# Side-chain chemistry of a minibinder for a Vibrio phosphate-binding protein

The site on this Vibrio phosphate ABC transporter substrate-binding protein posed a mixed chemical problem. A target helix presented aromatic, aliphatic and polar side chains together, with acidic loop residues nearby. A binder had to cover nonpolar surface while accommodating groups that prefer water or a polar partner.

Target sequence: MHSRWLALTILFIWPICYAEDFAVITFNNELQPLRANQVKMLYRGRLNHLEGIAIKLADLPDNSPIRQQFYQALLNKTPSQMNMIWARQSFSGQSSAPYELENDSVSDVMDWLINNPNGVAYLPASLLPADVNVLYTLNN

Starting minibinder: SVIAHELAAIMRLLRRIARYDPEAAERYRREAERAVGGGDPNEAVRRVFEEVLEYLERLLERLAREAQ

Here is the predicted structure of the unmutated complex.
């Protein structure tokens, strides 16, 4: 008697490890590309206007590895450090904190940008859809 | 009177807390509402902000230890 073993080949769909490059993006085509120091000042709450336009920022959720990598590369800060920086600046009235997206998906970022015409957000550069204005590319 | 940006700062912290401890976030939200309606709302709102920020710091430290 020969037992036949059915080998179940489980196809693991492994998430692709995204490139470390990030893009800072907007749907406002009037905004010009930024220098590194301008992007750093935006995400520290030290700059809130670009070319006379009041800027709204989006942020990814606390548990997003993308958010963690972005702030580490841009500012050398942990998510906890960024939360404290934004909390104190927001409470003092120095700047408005970013809008925290519910998910770190491309669709959530794009939906927010559509509804916020002077909005600025970030994504891994490999995930950008066509026809978005790239203000800055951050190497990680 | 209470300034809108102070309340917005508190609510932003509570949104973060709610992802991990929604019951604590709800308790602090009620405390913030009581602070606004109280006799010295500017001081009471500041106290709530510092309590919420301190709680979030401890929460994030705990989560970081658990991620080891």
């Amino acid at each position: 008697m020969h037992s036949r073993w059915l080998a179940l080949t489980i196809l693991f769909i492994w998430p692709i490890c995204y490139a470390e490059d990030f893009a800072v993006i907007t749907f406002n085509n009037e905004l010009q590309p930024l220098r590194a120091n301008q992007v750093k000042m935006l995400y520290r709450g030290r700059l809130n206007h670009l070319e006379g336009i009041a800027i709204k920022l989006a942020d990814l959720p606390d548990n997003s590895p993308i958010r963690q990598q972005f702030y580490q590369a841009l500012l050398n800060k942990t998510p906890s450090q960024m939360n404290m920086i934004w909390a104190r600046q927001s409470f003092s009235g120095q700047s408005s904190a970013p809008y925290e997206l519910e998910n770190d998906s491309v669709s959530d970022v794009m939906d927010w940008l559509i509804n916020n015409p002077n909005g600025v957000a970030y994504l891994p550069a490999s995930l950008l859809p066509a026809d978005v204005n790239v203000l800055y590319t951050l190497n990680n | 009177s209470v300034i809108a940006h102070e309340l917005a700062a508190i609510m932003r912290l509570l949104r973060r807390i709610a992802r991990y401890d929604p019951e604590a976030a709800e308790r602090y939200r009620r405390e913030a509402e009581r602070a606004v309606g109280g006799g010295d709302p500017n001081e009471a709102v500041r106290r709530v902000f510092e309590e919420v920020l301190e709680y979030l710091e401890r929460l994030l430290e705990r989560l970081a230890r658990e991620a080891q």

All complexes described here were modeled, and all binding outcomes were predicted from them rather than measured. The 68-residue binder met the target with its first and third helices. Each trial mutated the best design so far, called the template, and was compared with it.

## Helix 1 along the target helix

Trial 1 put tyrosine in place of both His5 and Arg15. His5 had touched target Gly93 and hydrogen-bonded to the backbone of target Phe91, while Arg15 had no steady partner. The pair was computed to be strongly unfavorable. No reliable binding pose emerged, and neither mutation could be blamed separately.

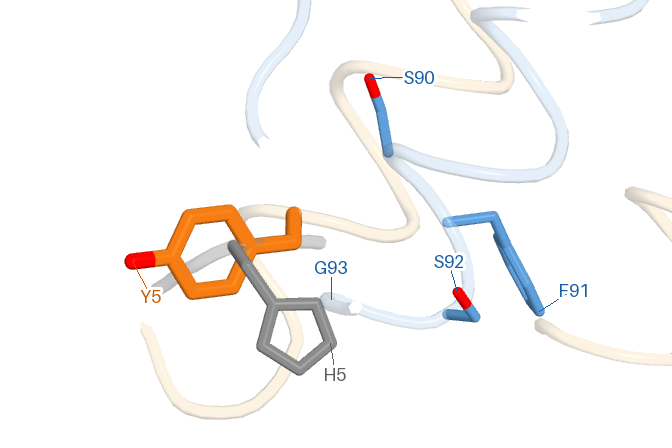
Tyrosine (orange) in place of His5 (gray), with target Ser90, Phe91, Ser92 and Gly93 in blue. Dashes in these pictures mark polar contacts in a single prediction; some don't hold up in repeat predictions, and the text doesn't count them.

Trial 2 placed tyrosine at Arg12, which had rested against target Ala97. This was predicted to boost binding, and the variant became the template. Tyr12 kept that contact and added target Asn83, Trp86 and Ala87, suggesting that a broad ring covered this patch better than a flexible chain. Elsewhere, binder Arg19 gained a salt bridge to target Asp62, and binder Glu57 met target Met84.

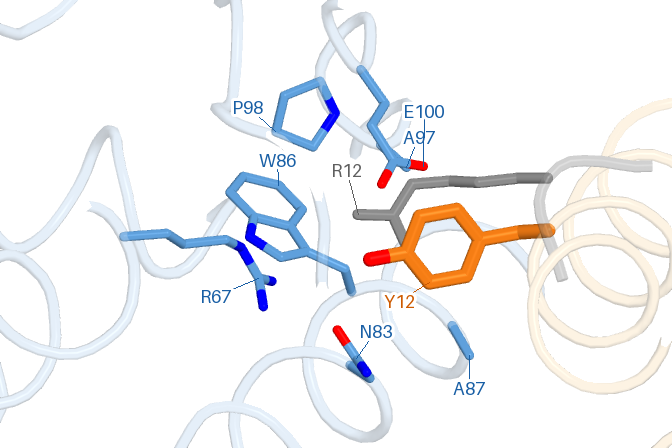
Tyrosine in place of Arg12, with target Asn83, Trp86, Ala87 and Ala97.

## Around target Phe91 and Arg88

Trial 3 put leucine in place of Glu6, a neighbor of target Phe91. The variant was expected to be a far weaker binder. It could not be placed confidently on the target. Despite the nearby ring, this position may have needed a polar tip.

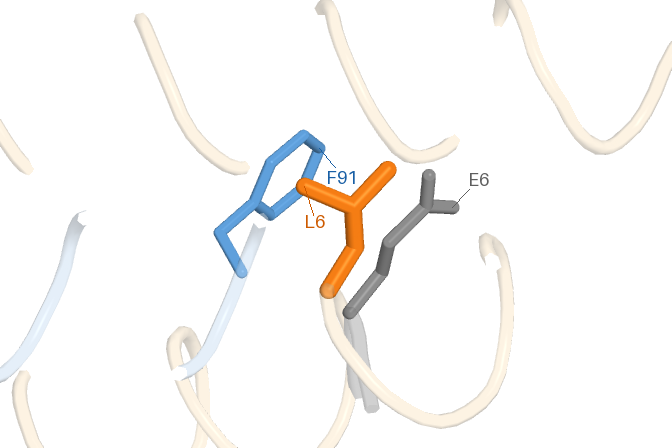
Leucine in place of Glu6, overlaid on the template's pose beside target Phe91.

In trial 4, tyrosine replaced Arg46, which also lay against target Phe91. Predicted binding was essentially unchanged, so the template stayed. Tyr46 kept the contact and binder Val45 joined it, but an extra ring apparently offered no advantage.

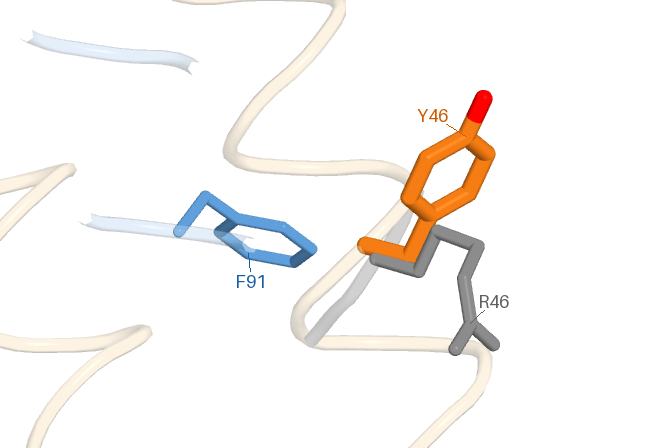
Tyrosine in place of Arg46, beside target Phe91.

Trial 5 combined methionine in place of Phe49 with valine in place of Glu57. Phe49 had spanned target Ala87, Arg88 and Phe91, and Glu57 had touched target Met84. Together they were predicted to diminish binding sharply. No dependable complex resulted. Losing the ring was a plausible cause, though valine also suits helices poorly.

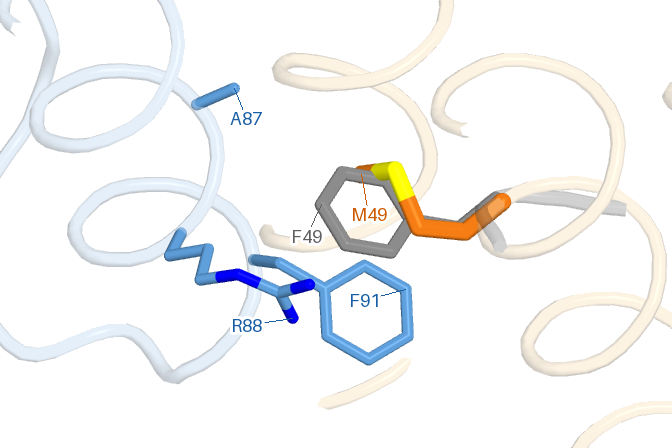
Methionine in place of Phe49, overlaid on the template's pose with target Ala87, Arg88 and Phe91.

Trial 6 introduced tyrosine in place of Ala9, whose methyl group sat against target Ser90 and Phe91. The mutation was computed to be highly unfavorable. The binder's placement became uncertain, probably because the ring could not fit where the helices approached closely.

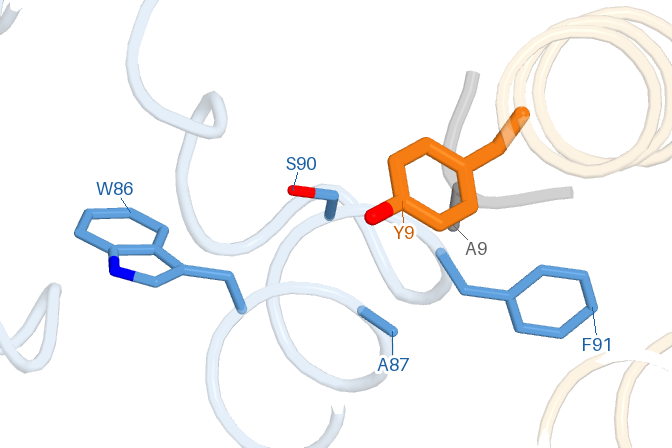
Tyrosine in place of Ala9, with target Trp86, Ala87, Ser90 and Phe91.

Trial 7 put glutamine in place of Glu50, then salt-bridged to target Arg88. The change was computed to be neutral and was not kept. Gln50 had no lasting target contact, so the bridge seemed to contribute little, as is common for ion pairs exposed to water.

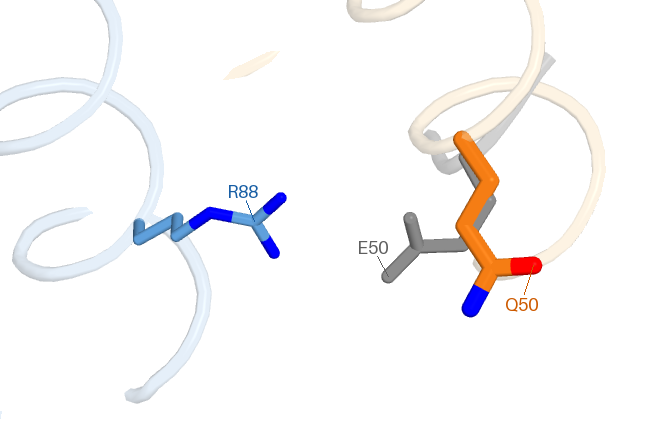
Glutamine in place of Glu50, with target Arg88.

Trial 8 paired arginine in place of Glu6, beside target Phe91, with methionine in place of Leu60, which grazed target Ser80. The variant was expected to be a stronger binder, and both mutations entered the template. Each new residue made the same contact as its predecessor, leaving the gain unexplained and the credit undivided. Arginine did retain the charged tip that leucine had lacked at position 6.

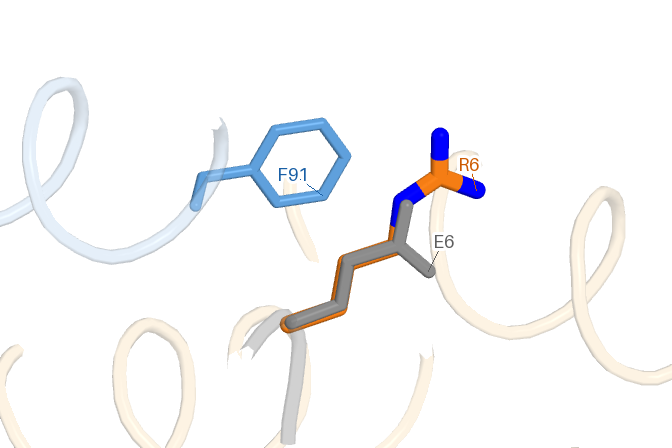
Arginine in place of Glu6, beside target Phe91.

## From target Met84 to the acidic loops

In trial 9, asparagine replaced Glu57, which had leaned on target Met84. Binding was predicted to stay about level, and Glu57 remained. The shorter Asn57 only brushed that methionine, suggesting that the contact mattered little.

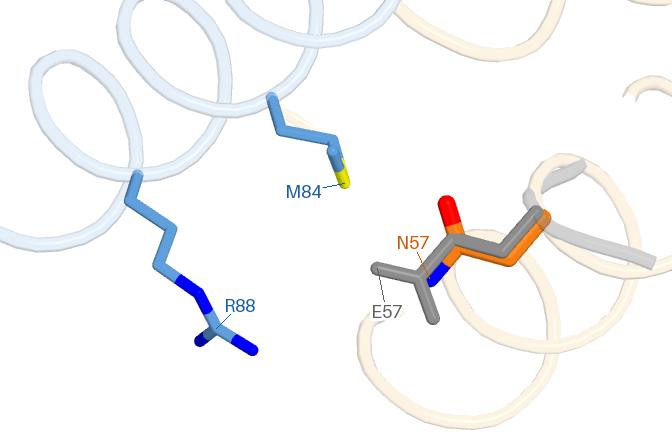
Asparagine in place of Glu57, with target Met84 and Arg88.

Trial 10 put methionine in place of Ala9, next to target Ser90 and Phe91, and histidine in place of Arg15, by then salt-bridged to target Glu100. The combination was predicted to diminish binding greatly. No credible pose was found. Crowding at position 9 would agree with trial 6, although losing the bridge may have contributed.

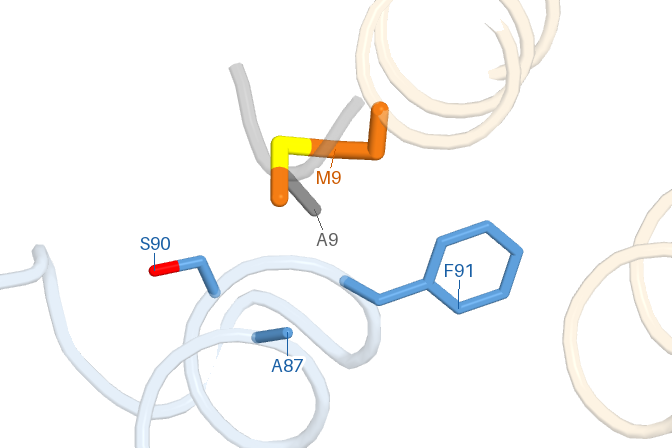
Methionine in place of Ala9, with target Ala87, Ser90 and Phe91.

Trial 11 tested glutamate in place of Arg16. On the target, that arginine had touched Asp62, hydrogen-bonded to Asn83 and paired with Glu100, while lying near the like charge of Arg67. The reversal was computed to be strongly unfavorable. Glu16 hydrogen-bonded to target Ser80 and Asn83, and new packing appeared elsewhere, but the salt bridge was gone. The target's acidic residues probably repelled the carboxylate.

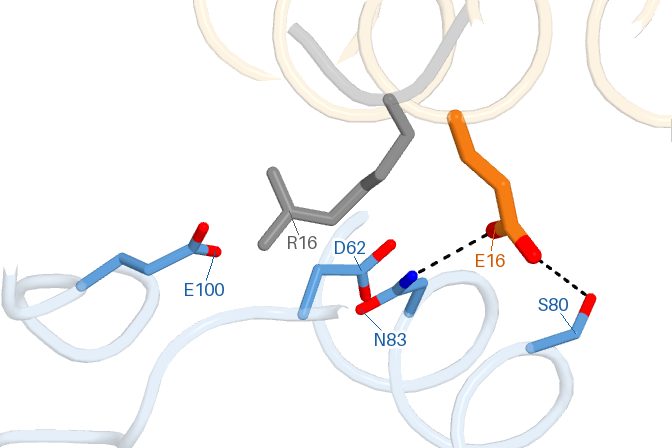
Glutamate in place of Arg16, with target Asp62, Ser80, Asn83 and Glu100.

## The middle of the site, near target Asn83 and Ala87

Trial 12 put lysine in place of Ala9 and isoleucine in place of Phe49. Both original residues had touched target Phe91, with Ala9 also meeting target Ser90, and Phe49 target Ala87 and Arg88. A much weaker binder was expected. The model settled on no trustworthy arrangement, which could reflect crowding by lysine, loss of the ring, or both.

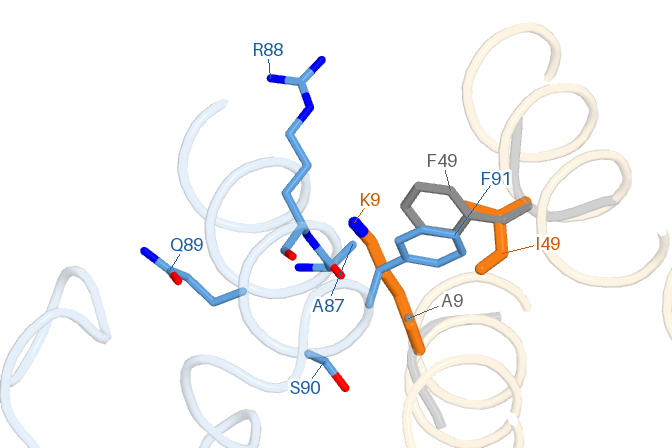
Lysine in place of Ala9 and isoleucine in place of Phe49, overlaid on the template's pose with target Ala87 through Phe91.

Trial 13 put proline in place of Arg16, the partner of target Asp62, Asn83 and Glu100, and leucine in place of Met60, which skimmed target Ser80. The pair was computed to be very unfavorable. Pro16 touched only target Asn83, while Leu60 met target Ser80 and Met84. Proline seemed the likelier cause, since it removed the charge and tends to disrupt helices, whereas earlier templates had tolerated Leu60.

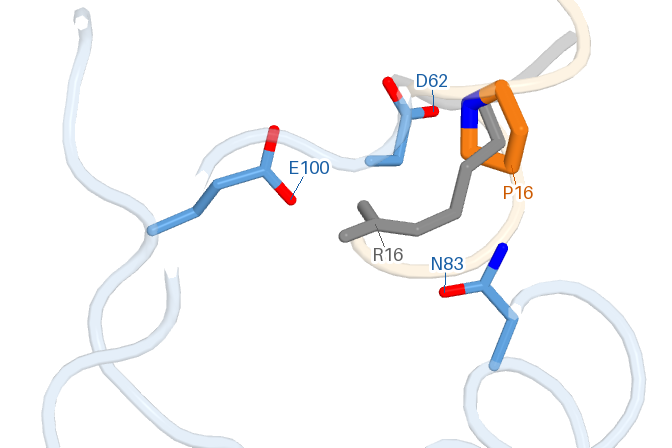
Proline in place of Arg16, with target Asp62, Asn83 and Glu100.

Trial 14 isolated methionine in place of Phe49, the ring lying across target Ala87, Arg88 and Phe91. This alone was predicted to diminish binding severely. Met49 reached only target Phe91. Binder Tyr12 also lost a hydrogen bond to target Asn83, and binder Arg15 and Glu57 lost their respective salt bridge and packing contact. The ring therefore appeared to help seat both helices.

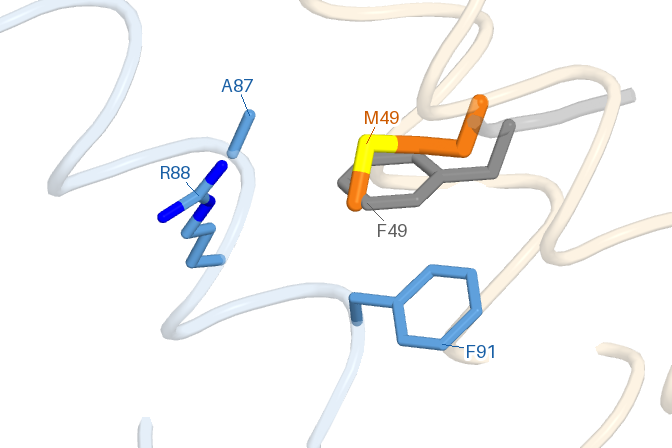
Methionine in place of Phe49, with target Ala87, Arg88 and Phe91.

Trial 15 used serine in place of Ala9, against target Ser90 and Phe91, and lysine in place of Arg46, against the same phenylalanine. The variant was expected to be a weaker binder, though the drop was smaller than in the other trials at position 9. Those contacts persisted, and Ser9 added a hydrogen bond to the backbone of target Ala87. Burying a hydroxyl may have cost more than the bond returned, but an effect of Lys46 could not be excluded.

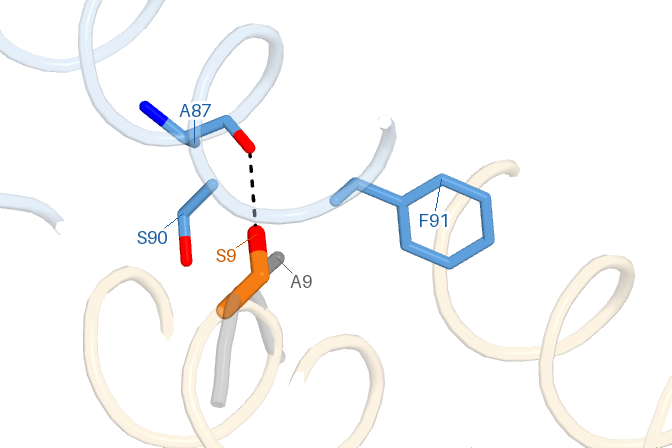
Serine in place of Ala9, with target Ala87, Ser90 and Phe91.

In trial 16, phenylalanine replaced Leu13, which had covered target Ala87. The mutation was computed to be highly unfavorable. No well-defined complex remained, perhaps because the larger, rigid side chain held the helices apart.

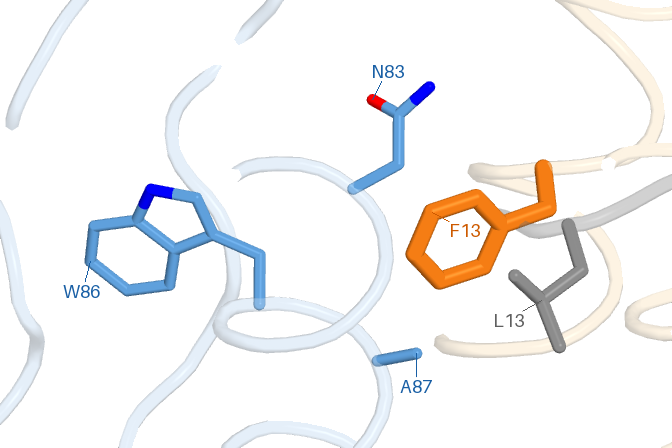
Phenylalanine in place of Leu13, with target Asn83, Trp86 and Ala87.

## Helix 3 beside target Met84

Trial 17 put tyrosine in place of Leu56, which had made no consistent target contact. The mutation was predicted to boost binding and was carried into the template. Tyr56 lay against target Ser80, Asn83 and Met84 and hydrogen-bonded to the asparagine, so its longer reach probably engaged unused surface. Binder Leu53 and Met60 settled against target Arg88 and Ser80, respectively. Binder Arg15 lost its bridge to target Glu100, and binder Arg16 no longer sat close to target Arg67.

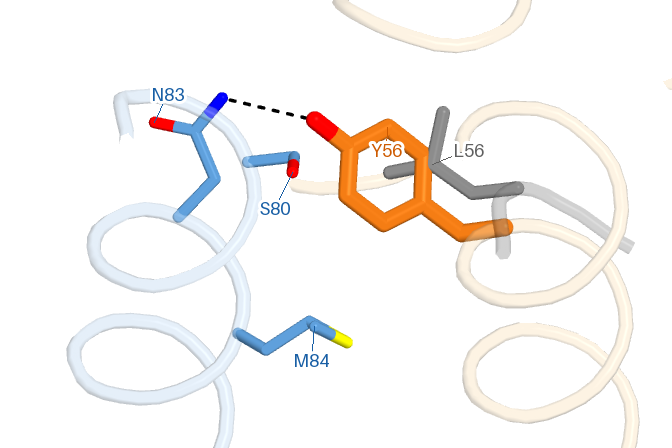
Tyrosine in place of Leu56, with target Ser80, Asn83 and Met84.

Trial 18 tested lysine in place of Glu57, adjacent to target Met84. The variant was expected to bind about equally well and was not adopted. Lys57 kept the contact, suggesting that charge mattered little here.

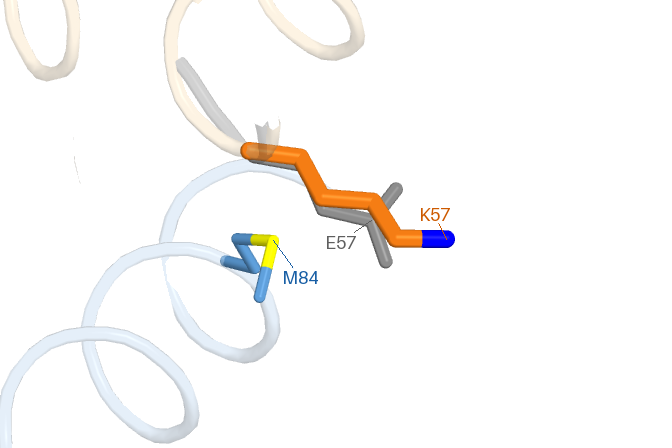
Lysine in place of Glu57, beside target Met84.

Trial 19 put phenylalanine in place of Leu53, which had contacted target Met84 and Arg88. The effect was computed to be roughly neutral, and Leu53 stayed. Phe53 kept both partners, apparently with room to fit. Binder His5 gained hydrogen bonds to the backbone of target Ser90 and Phe91 without evident benefit.

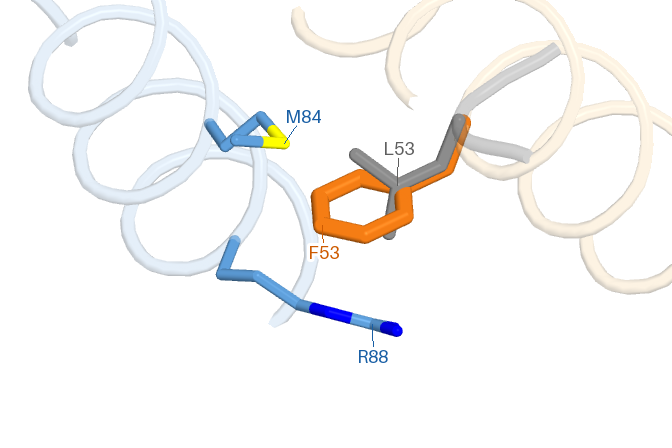
Phenylalanine in place of Leu53, with target Met84 and Arg88.

## The whole interface

The best design came from trial 17 and carried Arg6, Tyr12, Tyr56 and Met60. It had a confidently modeled interface and was expected to be a far stronger binder than the start.

Final sequence: SVIAHRLAAIMYLLRRIARYDPEAAERYRREAERAVGGGDPNEAVRRVFEEVLEYYERLMERLAREAQ

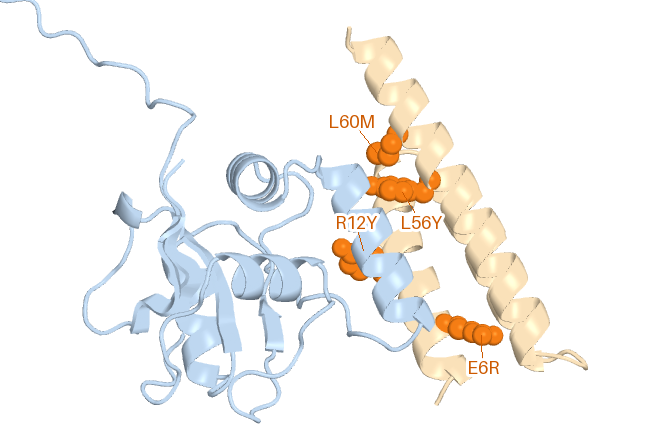
The final complex, with the target pale blue, the binder pale orange and side chains that differ from the start as orange spheres.

The predictions favored a closely fitted nonpolar center against target Ala87, Ser90 and Phe91, made of a small alanine at binder position 9, leucine at 13 and an aromatic phenylalanine at 49. They rewarded tyrosines at 12 and 56, which covered more surface and hydrogen-bonded to target Asn83. They also favored arginine at 16 facing the acidic loops, where binder Arg19 made further salt bridges. Arg6 and Met60 were favored as a pair, while binder positions 46, 50, 53 and 57 tolerated the single mutations tried.

The predictions argued against bulk at binder position 9, a ring at 13, leucine at 6, losing the ring at 49, and an acid or probably proline at 16. Replacements of His5 and Arg15 fared poorly only in combinations and were never tested alone, so their separate needs remained unknown.